Designing a minibinder against RecX

The target is regulatory protein RecX from a Flavobacteriales bacterium.

Target sequence: MSFPQKKISVDEAIIKARTFCNYRDRCHKEVKDKLYGLGLWKNEVDQVMMQMMDEDLLNEERYARSFARGYFRTKRWGKIKIRYELQSKQIHSSLIQTALTEIDEDEYQQTIKHLIQKKLGLLKGEKSMSKKQKVVNYLMQKGYQFGDFKRELSEALNEKP

Starting binder sequence: MTAQEKRNARLEAKLDKLERMWIALNVMKSFARDAGDSEREERLRKAADKAFSKMGKTVMQIS

The two are predicted to dock like this:
Amino acid sequence: MSFPQKKISVDEAIIKARTFCNYRDRCHKEVKDKLYGLGLWKNEVDQVMMQMMDEDLLNEERYARSFARGYFRTKRWGKIKIRYELQSKQIHSSLIQTALTEIDEDEYQQTIKHLIQKKLGLLKGEKSMSKKQKVVNYLMQKGYQFGDFKRELSEALNEKP
Amino acid sequence: MTAQEKRNARLEAKLDKLERMWIALNVMKSFARDAGDSEREERLRKAADKAFSKMGKTVMQIS
Repeated sequence: MSFPQKKISVDEAIIKARTFCNYRDRCHKEVKDKLYGLGLWKNEVDQVMMQMMDEDLLNEERYARSFARGYFRTKRWGKIKIRYELQSKQIHSSLIQTALTEIDEDEYQQTIKHLIQKKLGLLKGEKSMSKKQKVVNYLMQKGYQFGDFKRELSEALNEKP
Repeated sequence: MTAQEKRNARLEAKLDKLERMWIALNVMKSFARDAGDSEREERLRKAADKAFSKMGKTVMQIS
């Protein structure tokens, strides 16, 4: 019988996993993928992952919280985009909900206001309906929910007859 | 409630359904990419773009 992939010992895998996790926080999927790529079997992967959790080098809540705060602050992603990116990493929905609490609600609303004003400034000379459509699409693509920005957008567009 | 408020509530409910669909399609697209299934990834990308387009149209109907 041949092995499908390169195989190393559990002890060697632990050393590699420590390096991997020490470089930055990892989600469970990342560590599992790395360990399977080293040729480990399921029970060996489980063993190494439990060791990383025991050493507090692997903590999915810490990863998810840092992800949410980081991408909100650096990329100004809205909660919807952060949510589905964490879902794509196979993080449980209850943990995603916890991670989203890292985003201060006042800061979130101020960010929406800023993004609206900045985007409108780039659309000077365009018709009002065209500006509205472009700002809506921009915010939704960044992961902002319409219900969270509709009042601020209406005010910024001065929607009067 | 006014007729306009009732219509807007229906449109917001439609938007919410489209948003959940858009999210699900993006997650499925990511899974297809991870599996190396580029044909399925491309189909899911197109479906997600279509859902997003419908979201934008729905928002513009809310008065």

Nothing here is measured: every structure and every effect on binding is a computed prediction.

Design 1. Q: Is the E19->D/N26->E/M55->R/V59->T variant predicted to retain less affinity than the starting binder? A: Yes, far less. In the starting binder, E19 on helix 1 touches target I80 and hydrogen-bonds to target Q145, while N26 lies against target Y84. On helix 2, M55 meets target M140, and V59 meets target V136 and F146. The variant cannot be placed reliably. Charged or polar groups may suit that hydrophobic patch poorly, but no single mutation can be blamed.

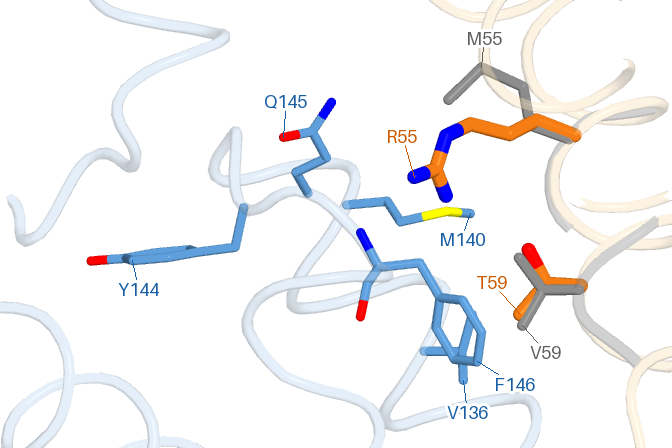
V59->T and M55->R overlaid on the earlier pose near target V136, M140 and F146, with old side chains gray, new ones orange and target residues blue. Dashes in these pictures mark polar contacts in a single prediction; some don't hold up in repeat predictions, and the text doesn't count them.

Design 2. Q: Say whether F52->Y/V59->E/M60->F/I62->L raises predicted binding. A: It doesn't; it lowers it sharply, leaving the binder's position uncertain. On helix 2, the original F52 rests on target N137, M140 and Q141, and M60 on target M129, K132 and Q133. Binder V59 and loop residue I62 share target F146. Burying a charge at 59 is one plausible cost.

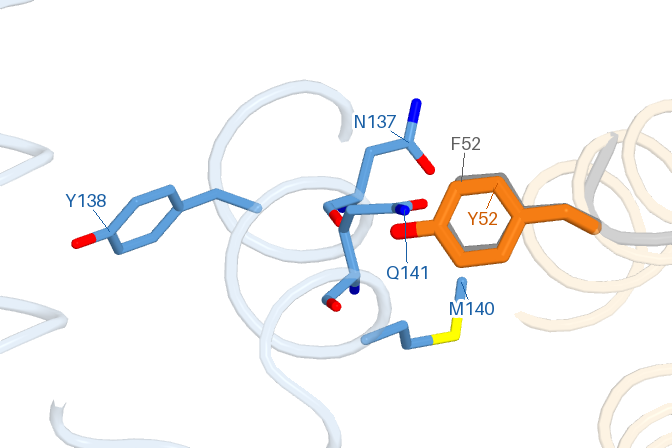
F52->Y overlaid on the earlier pose near target N137, M140 and Q141.

Design 3. Q: Does the E12->Y/W22->Q variant hold on to the target more tightly? A: Seemingly not; its modelled grip loosens greatly. On helix 1, E12 originally forms a salt bridge with target K150, and W22 leans on target Y84. Losing the large ring at 22 may matter, but there is no dependable structure of the complex to show it.

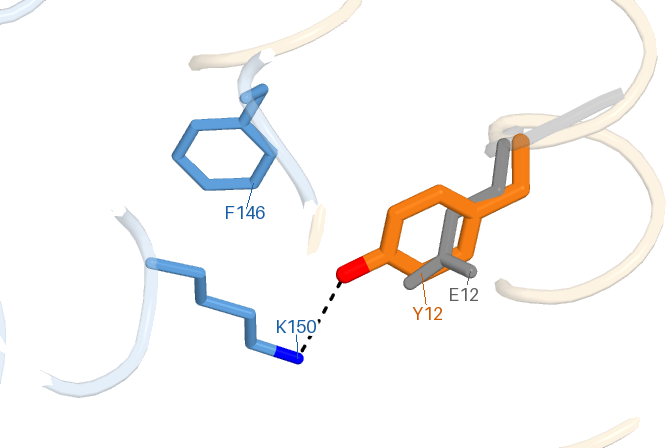
E12->Y beside target F146 and K150.

Design 4. Q: Would F52->Y alone help or hurt the predicted interaction? A: Hurt, badly, and no clear binding arrangement remains. Tyrosine adds only a hydroxyl, which perhaps fits poorly against target N137, M140 and Q141. This mutation could be enough to account for design 2.

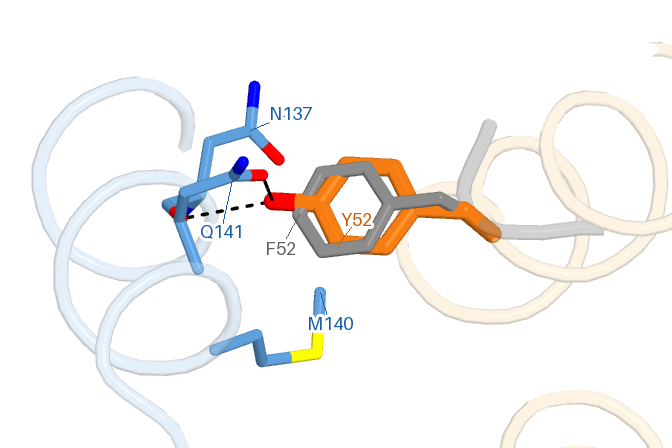
F52->Y beside target N137, M140 and Q141.

Design 5. Q: Does the E12->Q/I23->L variant retain less computed affinity than the best design so far, still the starting binder? A: Yes, much less. Neutral Q12 gives up the salt bridge to target K150 and only grazes target F146. On helix 1, I23 touches target I80 and Y84, whereas L23 keeps only the tyrosine. Either loss could contribute.

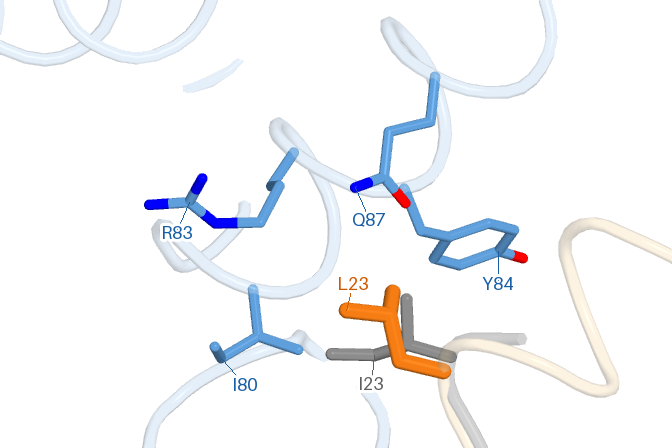
I23->L beside target I80 and Y84.

Design 6. Q: Say whether V27->I raises predicted binding. A: It doesn't; binding is about flat, and valine stays. Both side chains reach from helix 1 to target Y84 and Q87, so the extra carbon apparently adds little.

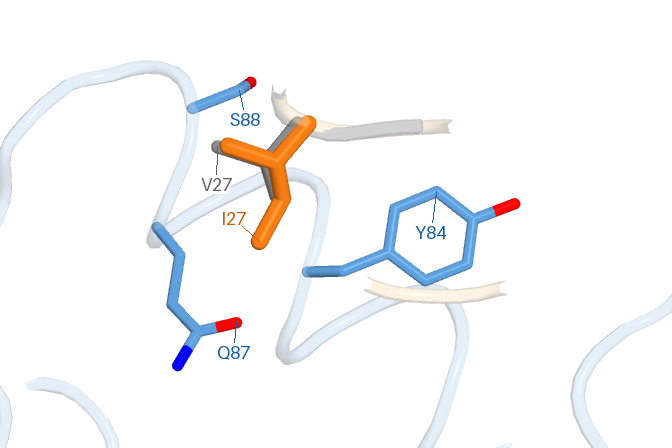
V27->I beside target Y84, Q87 and S88.

Design 7. Q: Does the L15->H/M55->F variant grip the target more tightly? A: Seemingly not; its predicted hold is far weaker. The original L15 on helix 1 sits against target F146, and M55 against target M140. Histidine's polarity or phenylalanine's rigid bulk may disrupt this packing, though the new contacts are too uncertain to tell.

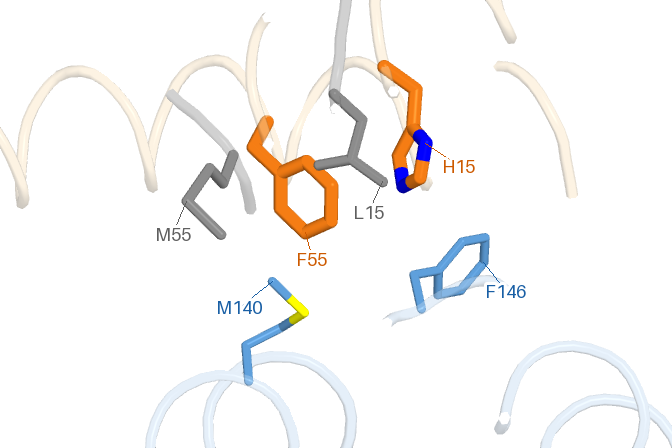
L15->H and M55->F beside target M140 and F146.

Design 8. Q: Would F52->L/M60->L help or hurt the modelled interaction? A: Hurt. Binder L52 keeps target M140 and Q141 but loses N137, while binder L60 keeps the methionine's partners. Reduced coverage at 52 is a possible cause, but neither mutation is tried alone.

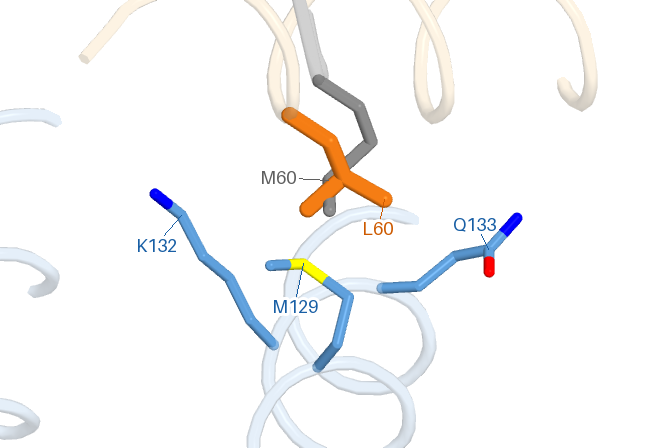
M60->L beside target M129, K132 and Q133.

Design 9. Q: Is the E12->W variant expected to retain less affinity than the best design so far? A: No, it is predicted to hold more, and W12 is carried forward. The salt bridge gives way to packing across target F146, G147 and K150. A broad ring seems to gain more from this surface than a charge does, perhaps because water weakens exposed ion pairs.

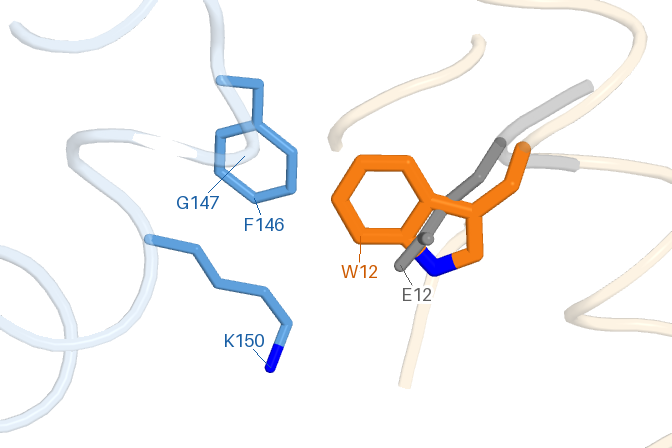
E12->W beside target F146, G147 and K150.

Design 10. Q: Say whether F31->Q raises computed binding. A: It doesn't; binding is roughly level, and the mutation is set aside. On helix 1, Q31 keeps the ring's contact with target S88 but not Q90. Elsewhere, a salt bridge from binder R33 to target E85 appears, and one from binder D34 to target K29 disappears. These and other shifts may cancel.

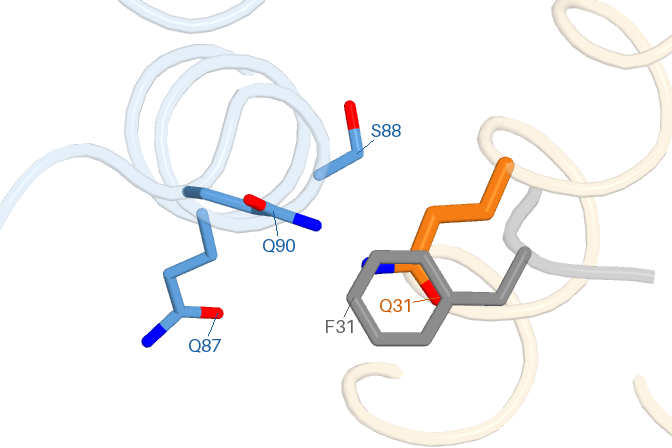
F31->Q beside target Q87, S88 and Q90.

Design 11. Q: Does the S38->K variant hold the target more tightly? A: Seemingly not; its modelled grip stays similar, and serine remains. Neither residue at this helix 2 position makes lasting contact with the target, which probably explains the result.

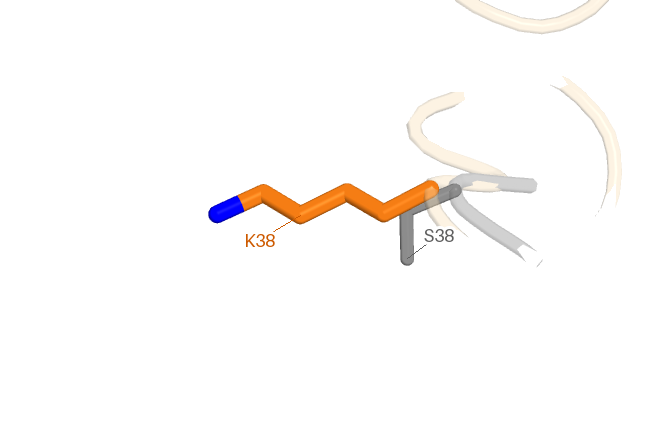
S38->K, with no target residue near enough to draw.

Design 12. Q: Would G56->V/V59->A help or hurt the predicted interaction? A: Help, and both mutations are kept. On helix 2, G56 only brushes the target, whereas V56 settles against target N137. The smaller A59 keeps target F146 but releases V136 and M140. Binder L15 now reaches target M140, and the binder's tail meets target K150 through I62 and a backbone hydrogen bond from S63. Redistributing bulk may seat the helix better.

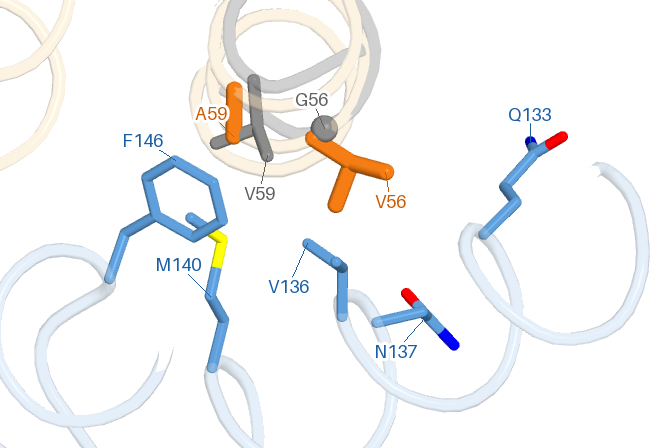
G56->V and V59->A beside target V136, N137, M140 and F146.

Design 13. Q: Does the L15->Y/E19->Q/I23->L/S63->G variant retain less predicted affinity than the best design so far? A: Yes, it retains less. Binder Y15 adds a hydrogen bond to the backbone of target F146, and binder L23 and G63 preserve their predecessors' contacts. Binder Q19, however, loses the hydrogen bond to target Q145 and scarcely reaches target I80, making it a likely contributor.

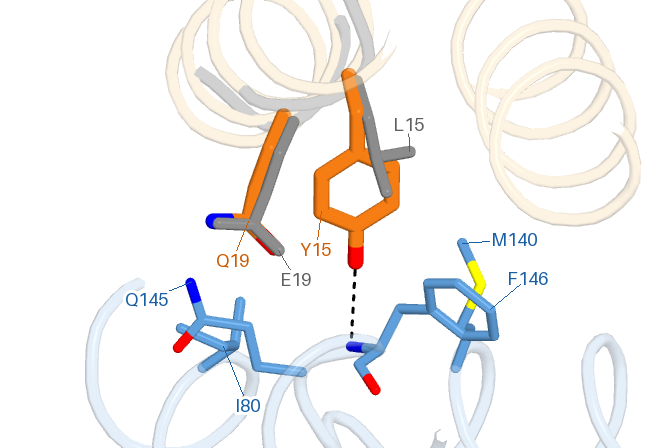
L15->Y and E19->Q beside target I80, M140, Q145 and F146.

Design 14. Q: Say whether W12->E/W22->F/N26->Q/F52->H raises modelled binding. A: It doesn't; it lowers it. Binder F22 and Q26 still touch target Y84, and binder H52 gains hydrogen bonds to target N137 and Q141. Position 12 trades its broad packing for the old salt bridge, which, given design 9, probably explains part of the decline.

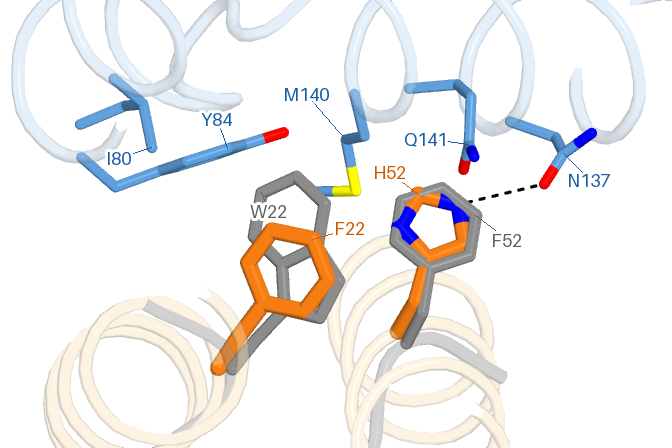
F52->H and W22->F beside target Y84, N137, M140 and Q141.

Design 15. Q: Does the S30->L/F31->Q/F52->L/M60->L variant hold on more tightly? A: Seemingly yes; its predicted grip improves, and all four mutations are kept. On helix 1, S30 hardly reaches target S88, whereas L30 spreads over target Y84, E85 and S88. The other mutated positions each lose partners, while binder W22 gains target Q141. Since F31->Q is neutral in design 10 and the leucine pair hurts in design 8, L30 is the likeliest source of the gain, although it is not isolated and the surrounding sequence has changed.

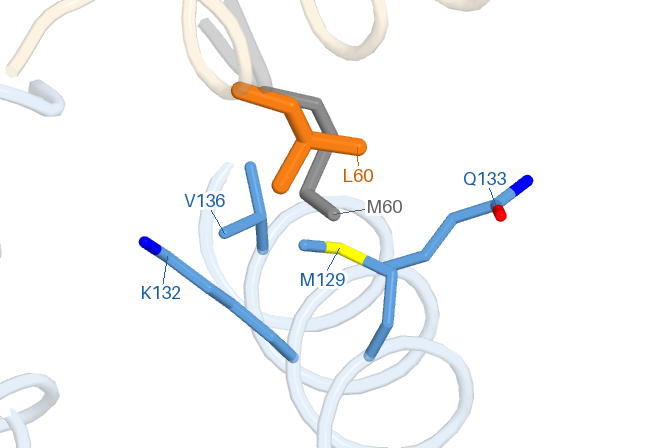
M60->L beside target M129, K132, Q133 and V136.

Design 16. Q: Would W22->N/A59->N help or hurt the computed interaction? A: Hurt, severely, with no trustworthy placement of the binder. Before the change, W22 spans target I80, Y84 and Q141, and A59 touches target F146. Asparagine is probably too small to replace tryptophan and may be too polar for either site.

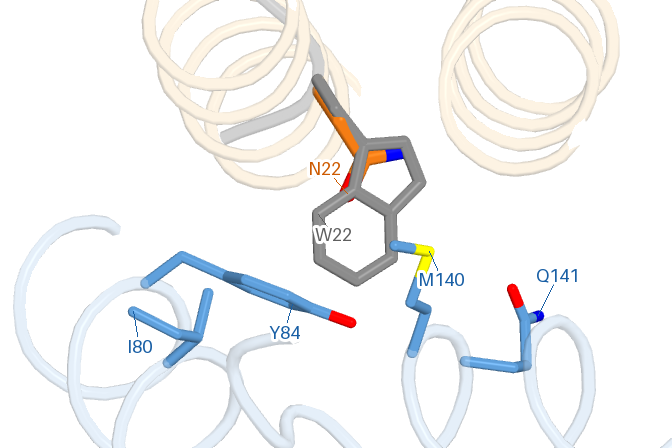
W22->N overlaid on the earlier pose near target I80, Y84 and Q141.

Design 17. Q: Is the I23->F/N26->V/Q31->N/A59->M variant predicted to retain less affinity than the best design so far? A: Yes, far less. Beforehand, binder I23 and N26 both meet target Y84, Q31 meets target S88, and A59 meets target F146. Larger side chains at 23 or 59 might crowd the interface, but without reliable new contacts the cause stays open.

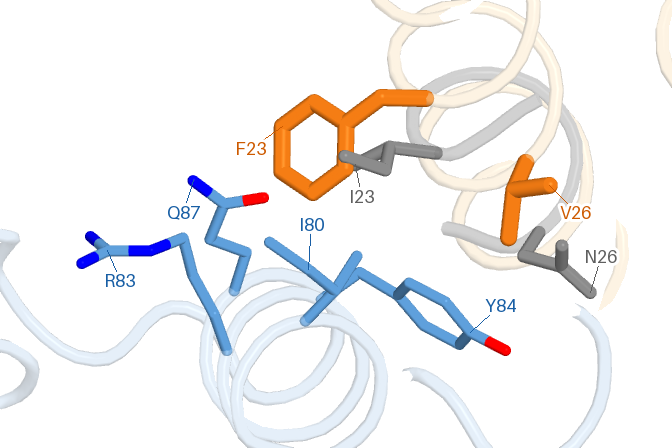
I23->F and N26->V beside target I80, Y84 and Q87.

The best overall is design 15, predicted to bind far better than the start. It carries E12->W/S30->L/F31->Q/F52->L/G56->V/V59->A/M60->L.

Final sequence: MTAQEKRNARLWAKLDKLERMWIALNVMKLQARDAGDSEREERLRKAADKALSKMVKTALQIS

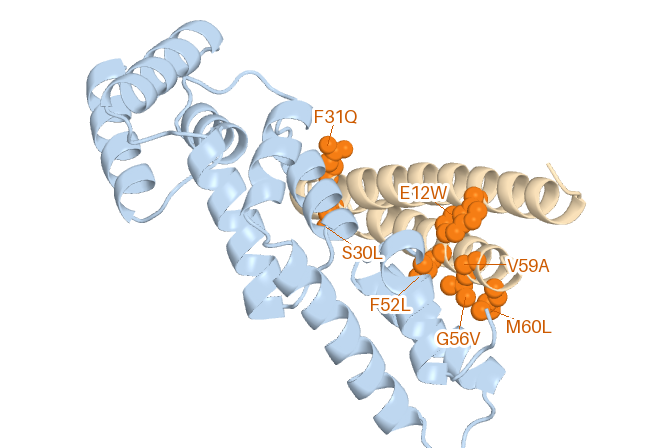
The final complex, with the target pale blue, the binder pale orange and side chains that differ from the start as orange spheres.

The predictions favor a largely hydrophobic binder face covering two target patches. Around target I80, Y84 and S88, they favor a large aromatic at binder position 22, isoleucine at 23, valine or isoleucine at 27 and probably leucine at 30. Polar side chains complete this face: binder E19 hydrogen-bonds to target Q145, N26 touches target Y84, and D34 pairs with target K29. Binder position 31 accepts phenylalanine or glutamine.

Around target M140 and F146, they favor tryptophan at binder position 12, the only gain traced to a single mutation. Nonpolar binder residues L15, M55 and I62 support it, along with V56 paired with A59. Leucines at binder positions 52 and 60 are favored only in the combination with L30 and Q31.

The clearest thing to avoid is tyrosine at binder position 52. On the weaker evidence of combined mutations, the predictions also disfavor replacing binder E19 or I23, putting a polar amide at 22, or placing charged, polar or bulkier side chains at 55 and 59.